# Designing a minibinder for a PilZ domain protein

The target is a PilZ domain protein from Geobacteraceae.

Target sequence: MTLSAYREVILSSKSDDEAAILAIFRDVFAREPNALFSLLNIYKELPICNNATIFDIKGKNIEFQATPLQIAAIANGTETIIQAPFFNMSVMGQMVYLDLPHQLVSLGKFSYAEVLIDKRNTVRVKLRIPLNVMLHADGKTIPGVVRDISLGGCSLTTLLGADLEAAEDLSLHIKILNEGKVVEIDVPAKVVRVGPGPPHDCAMMFQHTSESERILSVFIYQRQLEIIRELREKA

Starting minibinder: GKKELIKRAKKLIKLIEKFKKEVNAIKDNPTEEQEKEIKDKMGYLLRELNIVRNSDKKLHLLAAILHVQILEIVVE

Here is the predicted structure of the unmutated complex.
Amino acid sequence: MTLSAYREVILSSKSDDEAAILAIFRDVFAREPNALFSLLNIYKELPICNNATIFDIKGKNIEFQATPLQIAAIANGTETIIQAPFFNMSVMGQMVYLDLPHQLVSLGKFSYAEVLIDKRNTVRVKLRIPLNVMLHADGKTIPGVVRDISLGGCSLTTLLGADLEAAEDLSLHIKILNEGKVVEIDVPAKVVRVGPGPPHDCAMMFQHTSESERILSVFIYQRQLEIIRELREKA
Amino acid sequence: GKKELIKRAKKLIKLIEKFKKEVNAIKDNPTEEQEKEIKDKMGYLLRELNIVRNSDKKLHLLAAILHVQILEIVVE
Repeated sequence: MTLSAYREVILSSKSDDEAAILAIFRDVFAREPNALFSLLNIYKELPICNNATIFDIKGKNIEFQATPLQIAAIANGTETIIQAPFFNMSVMGQMVYLDLPHQLVSLGKFSYAEVLIDKRNTVRVKLRIPLNVMLHADGKTIPGVVRDISLGGCSLTTLLGADLEAAEDLSLHIKILNEGKVVEIDVPAKVVRVGPGPPHDCAMMFQHTSESERILSVFIYQRQLEIIRELREKA
Repeated sequence: GKKELIKRAKKLIKLIEKFKKEVNAIKDNPTEEQEKEIKDKMGYLLRELNIVRNSDKKLHLLAAILHVQILEIVVE
């Protein structure tokens, strides 16, 4: 199961909540037409966040003037989180349309949302190609697949969740491409959670050596730049 | 305390804005020295950001956002 960055929250009803959110947008635009809103989208695990202003309000839809990168993230990423001091809770909206020549994006179908960011200390990336890894757990070898990774840990899918959950000493053997060369590292780790299965979706926390930290930092940094360049090409 | 962390985070945001202006001023092919200076300053900002991130869980989202914004500047 993929962990979601957002969770919809219903305070009254979907329609009542949407009406309340729209009333706030309308009040702010009338009184403070240049007010700043933070737009947040998750693109391949990276949080893309830039300021936007309301250009116009058309019925139940809000036209935001935003940066090209943010508009690309709205078009290609998750639903948009809208944050501003005018709201008591984060607001989630869906893209209705784009007007790229004028740097406008229309958002609608608003709801309240909770942002579920407190999962790791470090920025995660989605891997271009999932990594097949071998976990060494108390003398056993457990195959697994990693689809996203941070310096602090990763998510992993395996068929052998019970063996993993029981392990006290654990390391991941990872084969990655660093600066054009294949590099193999062993990363000491602990299990944070083993999901139901099989296949089991697991969360792992890394306990780096100096070597594993250095090598993985370079790999993750290069992947982060890759994702941002990719997103910019779509803007 | 907490007031100190907030002050540190605000200072870091200002340093990131200054960094953006410095990078934007280098529009054409940067010299080898300019590229090194950019990478050194980026490294400094990311290290300071990591200190803030590790000091308070409430700052994890802000730290992640600022981390990506620093990378956006460099990719530009």

Nothing here is measured in a lab: every structure and every outcome is a computed prediction.

## The loop and helix 3

The binder's loop residue Arg53 hydrogen-bonds to the backbone of target Asn121. In helix 3, Leu61 touches the target's Val115, Ala64 grazes its Pro47 and Val123, and Glu72 meets its Leu69 and Arg232. Do R53N, L61E, A64E and E72Q weaken predicted binding?

Yes, greatly, and the starting design remains the incumbent. No reliable complex emerges. Placing two negative charges against nonpolar surface may be costly, but no mutation is tested alone.

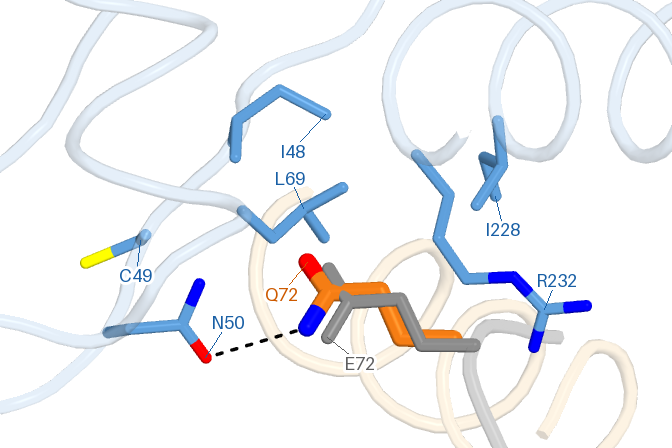
E72Q near target Leu69 and Arg232, with the old side chain gray, the new one orange and target residues blue. In every panel, a dashed line is a polar contact in that particular model; the discussion ignores those that don't recur across predictions.

## The faces of helices 2 and 3

Binder Lys39, in helix 2, and Lys57, in helix 3, make no lasting contact, while His60 skims target Asp118, Arg120 and Asn121. Would a colleague be right to expect poorer binding from K39F, K57Y and H60F?

No, predicted binding is far stronger, and this becomes the incumbent. In a shifted pose, Phe39 lies against the target's Val218, Tyr221, Gln222 and Leu225. Tyr57 meets its Gln83 and Val115 and hydrogen-bonds to Ser90, while Phe60 also reaches Val115. Together, the rings probably bury surface that the polar side chains left open.

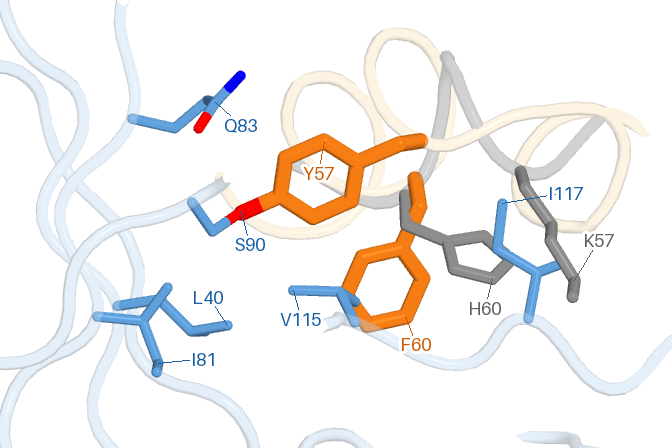
K57Y and H60F near target Gln83, Ser90 and Val115, with the old binder overlaid on the new pose.

Phe39 and Tyr57 now hold those contacts, and binder Val75 rests on target Leu225, Ile228, Arg229 and Arg232. Is the combination of F39M, Y57T and V75Q a predicted gain in affinity?

No, it is a large loss. Met39 keeps only target Tyr221, Thr57 has no stable partner, and Gln75 loses target Arg232. Thinner packing at several sites is a plausible cause.

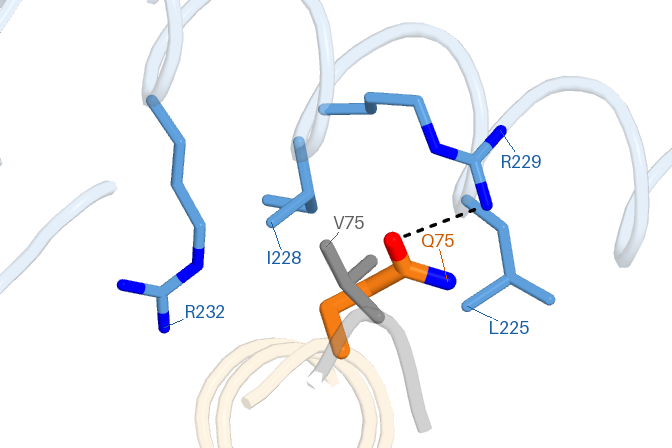
V75Q beside target Leu225, Ile228, Arg229 and Arg232.

## The binder's tip

Glu76, at the binder's C-terminus, only brushes target Arg232. Does E76Q make the modelled binding weaker?

No, stronger, and the mutation is carried forward. Gln76 still only brushes Arg232. Elsewhere, binder Arg47 gains a hydrogen bond to target Ser217, and binder Asn50 leaves target Thr122. The local contacts do not explain the improvement.

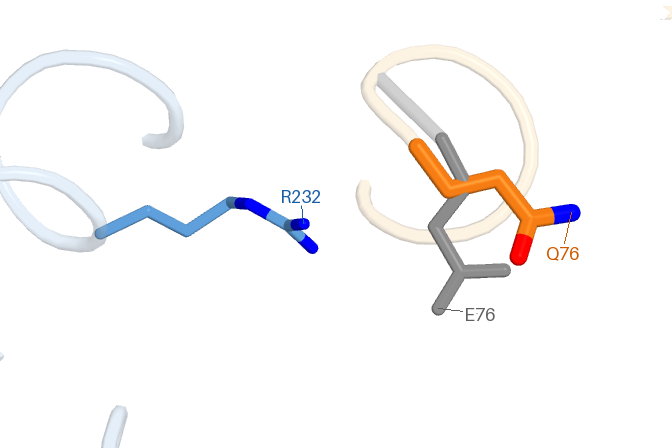
E76Q beside target Arg232.

## Helix 3 and its neighbors

In the incumbent, binder Leu61 touches target Gln83. Is it true that the L61M variant is expected to bind more poorly?

No, predicted binding is comparable, so Leu61 stays. The flexible methionine also reaches the target's Ser38, Leu40 and Cys49, a reminder that extra contacts need not bring a better prediction.

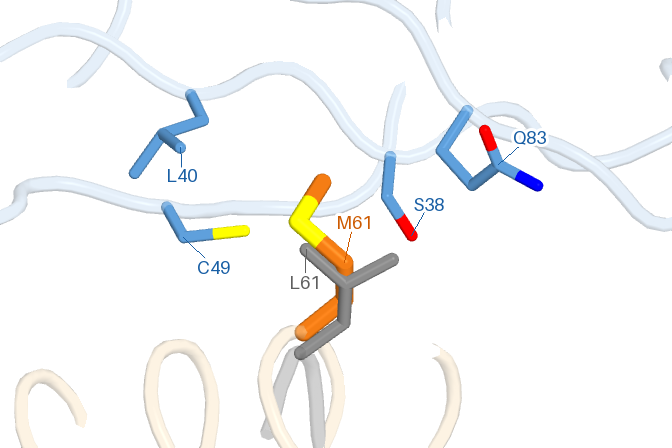
L61M among target Ser38, Leu40, Cys49 and Gln83.

Binder Arg53 and Asn54 hydrogen-bond to the target backbone at Asn121 and Lys119, respectively. Binder Glu72 touches target Leu69 and forms a salt bridge with Arg232. Do R53M, N54K and E72D raise computed affinity?

No, they reduce it sharply. Met53 and Lys54 still touch the target, but both hydrogen bonds vanish. The shorter Asp72 keeps the salt bridge and loses target Leu69. The missing polar anchors may matter, as may putting a lysine beside the target's own Lys119.

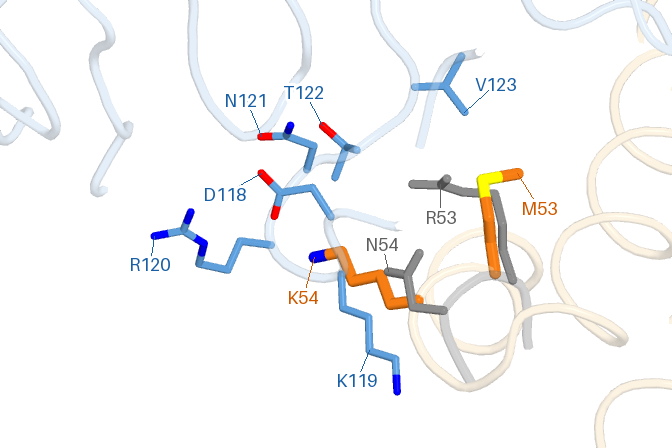
N54K and R53M beside the target stretch from Asp118 to Val123.

## The nonpolar center

Binder Phe39 and Leu46 both press on target Tyr221, while Leu61 touches the target's Gln83 and Val68 its Ile48. Do F39L, L46A, L61M and V68A make a weaker binder in the prediction?

Yes, much weaker, with no dependable pose. Since L61M is neutral alone, suspicion falls on the other mutations, which all shrink nonpolar side chains at the interface.

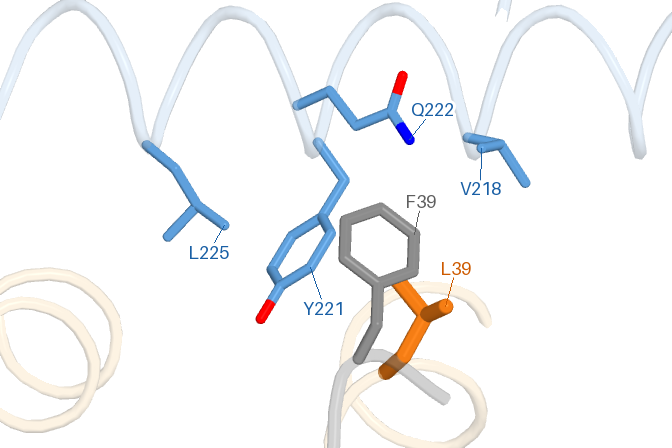
F39L facing target Val218, Tyr221, Gln222 and Leu225.

Binder Val68 sits against target Ile48. Suppose a colleague expects V68T to bind more poorly: does the prediction agree?

No, the two come out alike, and the incumbent keeps its valine. Threonine has a similar shape, and its hydroxyl may pay for burial through a new hydrogen bond to the backbone of target Cys49. Meanwhile, the salt bridge from binder Glu72 disappears.

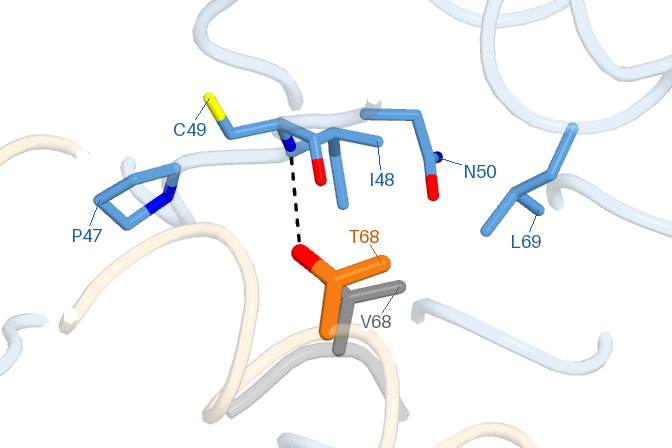
V68T beside target Pro47, Ile48 and Cys49.

Binder Phe39 covers the target helix around Tyr221, Val68 touches target Ile48, and Leu71 nestles against target Gln224, Leu225 and Ile228. Do F39K, V68E and L71F improve predicted affinity?

No, it falls steeply, and the binder finds no convincing placement. Charges at 39 and 68 probably suit these largely nonpolar surfaces badly, and a ring at 71 may be too bulky.

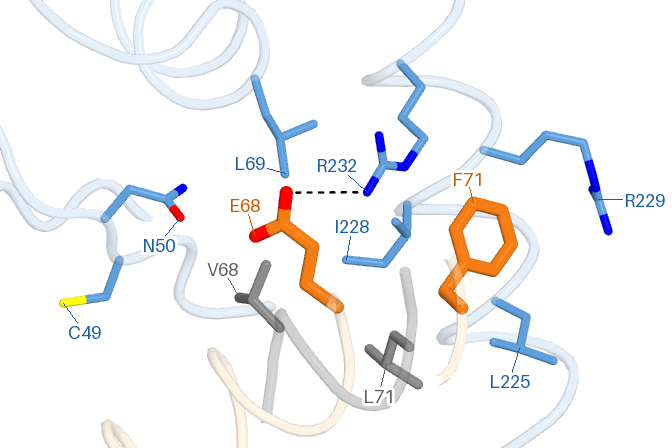
V68E and L71F near target Cys49, Leu225 and Ile228.

## The edges of the interface

Binder Tyr57 contacts target Gln83, Ser90, Val115 and Ile117, while Leu62 has no regular partner. Binder His67 touches target Val123 and hydrogen-bonds to Gln224. Do Y57K, L62K and H67Y weaken modelled binding?

No, it is essentially unchanged, and the incumbent stands. Lys57 barely reaches the target, Lys62 stays clear, and Tyr67 keeps the hydrogen bond. As the pose shifts, binder Phe39 and Met42 leave target Leu225, but binder Leu46 gains target Ile220 and Arg47 gains target Leu151 and Glu213. These changes may cancel out.

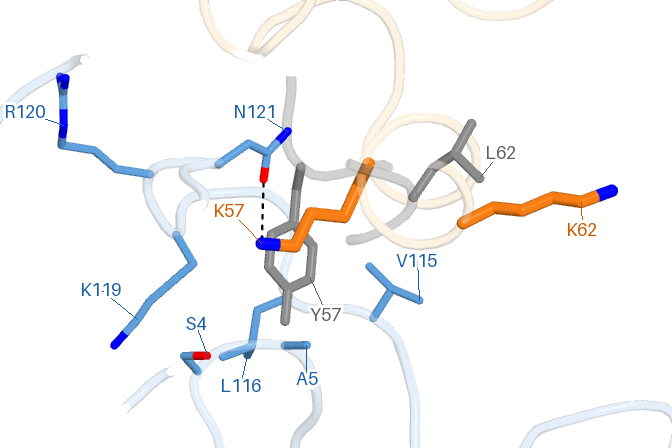
Y57K and L62K near target Val115 and Asn121, with the old binder overlaid on the new pose.

Binder Arg53 holds target Asn121 and Val123, Tyr57 hydrogen-bonds to target Ser90, and Val74 touches target Leu225. Is it fair to expect poorer binding from R53P, Y57F and V74I?

Yes, far poorer in the prediction. The binder adopts a different pose, with none of the new residues in sustained contact. Proline cannot replace arginine's hydrogen bonding and may distort the loop, though its share of the loss is unknown.

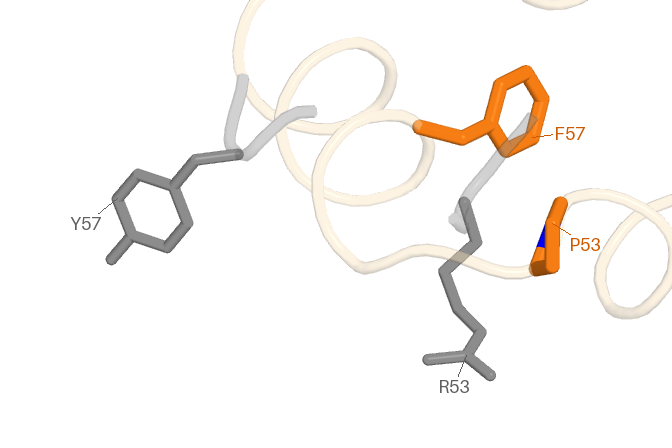
Y57F and R53P, with the old binder overlaid on the new pose and no target residue close enough to draw.

Binder Glu32, in helix 2, has no persistent target contact. Is E32K a gain-of-affinity mutation in the model?

No, predicted affinity is about the same, so Glu32 stays. Lys32 makes no contact either, which probably explains why reversing the charge matters so little.

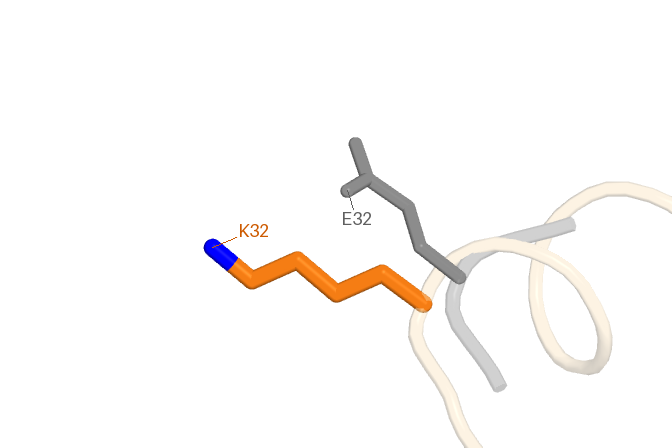
E32K, with no target residue close enough to draw.

## Across the two binding helices

Binder Tyr57 lies by target Val115 and Ile117, Ala64 touches the target's Cys49, His67 its Val123 and Gln224, and Val68 its Ile48. Do Y57K, A64M, H67Y and V68N weaken predicted binding?

No, it holds level, and the incumbent is retained. In a shifted pose, Met64 reaches the target's Pro47, Thr122 and Val123, Asn68 meets its Pro47, Lys57 its Ile117, and Tyr67 its Gln224. Binder Leu46 also gains packing, perhaps offsetting what Phe39 and Met42 lose.

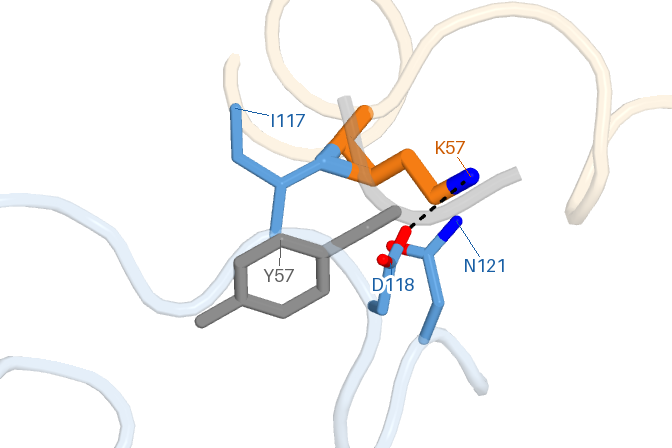
Y57K near target Ile117, Asp118 and Asn121, with the old binder overlaid on the new pose.

Binder Arg47 forms a salt bridge with target Glu213 and a hydrogen bond with Ser217. Binder Ser55 has no steady contact, and Glu72 pairs with target Arg232. Is a colleague right to expect R47Q, S55R and E72R to bind more poorly?

Yes, computed binding is much weaker. The pose changes, and none of the new side chains engages the target. Both salt bridges are gone, and Arg72 would likely repel target Arg232 in the old pose.

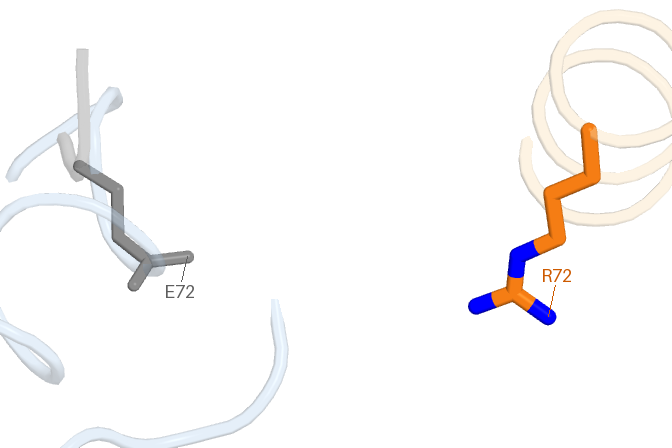
E72R, with the old binder overlaid on the new pose and no target residue close enough to draw.

Binder Gly43 hardly touches target Tyr221. Tyr57 lies by the target's Val115 and Ile117, Ala64 by its Cys49, and His67 by its Val123 and Gln224. Do G43V, Y57K, A64M and H67F increase predicted affinity?

Yes, and all of them enter the new incumbent. The pose shifts, with Val43 against target Tyr221, Met64 against target Pro47 and Val123, and binder Leu46 spreading onto target Val123, Ser217 and Ile220. Lys57 and Phe67 make only glancing contact. Y57K and A64M also appear in an earlier neutral round, so the difference may lie in Val43, Phe67 or keeping Val68.

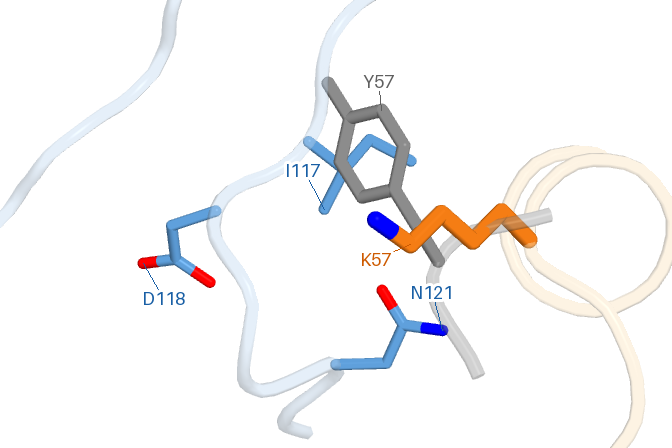
Y57K beside target Ile117, Asp118 and Asn121, with the old binder overlaid on the new pose.

Binder Met42 leans on target Tyr221, Ile65 on the target's Leu40, Pro47 and Cys49, and Leu71 on its Tyr221, Gln224, Leu225 and Ile228. Do M42A, I65A and L71F make a weaker binder in the model?

Yes, far weaker, so the incumbent stays. The binder relocates, putting Ala42 on target Val145, Ala65 near target Met134 and Phe71 on target Leu177. Hollowing out two contacts while crowding another probably spoils the original fit.

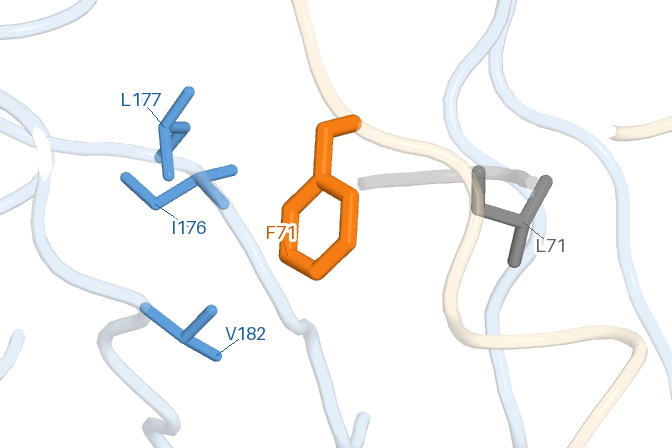
L71F near target Ile176, Leu177 and Val182, with the old binder overlaid on the new pose.

## What this target wants

The best design carries K39F, G43V, H60F, A64M, H67F and E76Q, with position 57 back at lysine. Its modelled interface is confident, and its predicted binding is far better than the start's.

Its sequence: GKKELIKRAKKLIKLIEKFKKEVNAIKDNPTEEQEKEIFDKMVYLLRELNIVRNSDKKLFLLAMILFVQILEIVVQ

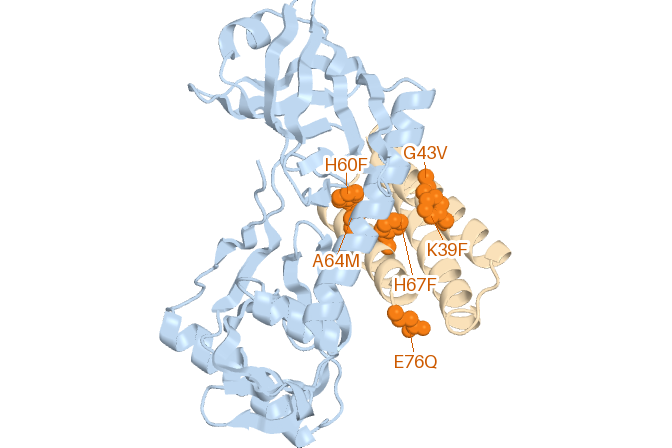
The whole final complex, with the target pale blue, the binder pale orange and side chains that differ from the start as orange spheres.

The predictions favor nonpolar cover for the target helix around Tyr221: binder Phe39, Met42, Val43 and Leu46 on one side, with Leu71, Val74 and Val75 continuing toward target Leu225 and Ile228. They also favor Phe60 and Met64 by target Val123, and Ile65 and a compact residue at 68, valine or threonine, by the target's Pro47 strand.

Polar binder residues secure the rim. Arg47 hydrogen-bonds to target Ser217, Asn50 to target Gly152, Arg53 to target Asn121, Gln69 to target Cys49, and Glu72 to target Asn50 and Arg232. Glutamine is preferred to glutamate at binder position 76, while 32 tolerates either charge and 57 need not be aromatic.

The predictions discourage shrinking the central nonpolar side chains, adding charge among them, enlarging Leu71, or replacing Arg53 or Glu72. Those warnings all come from combined mutations, so they are firmer as a pattern than for any single position.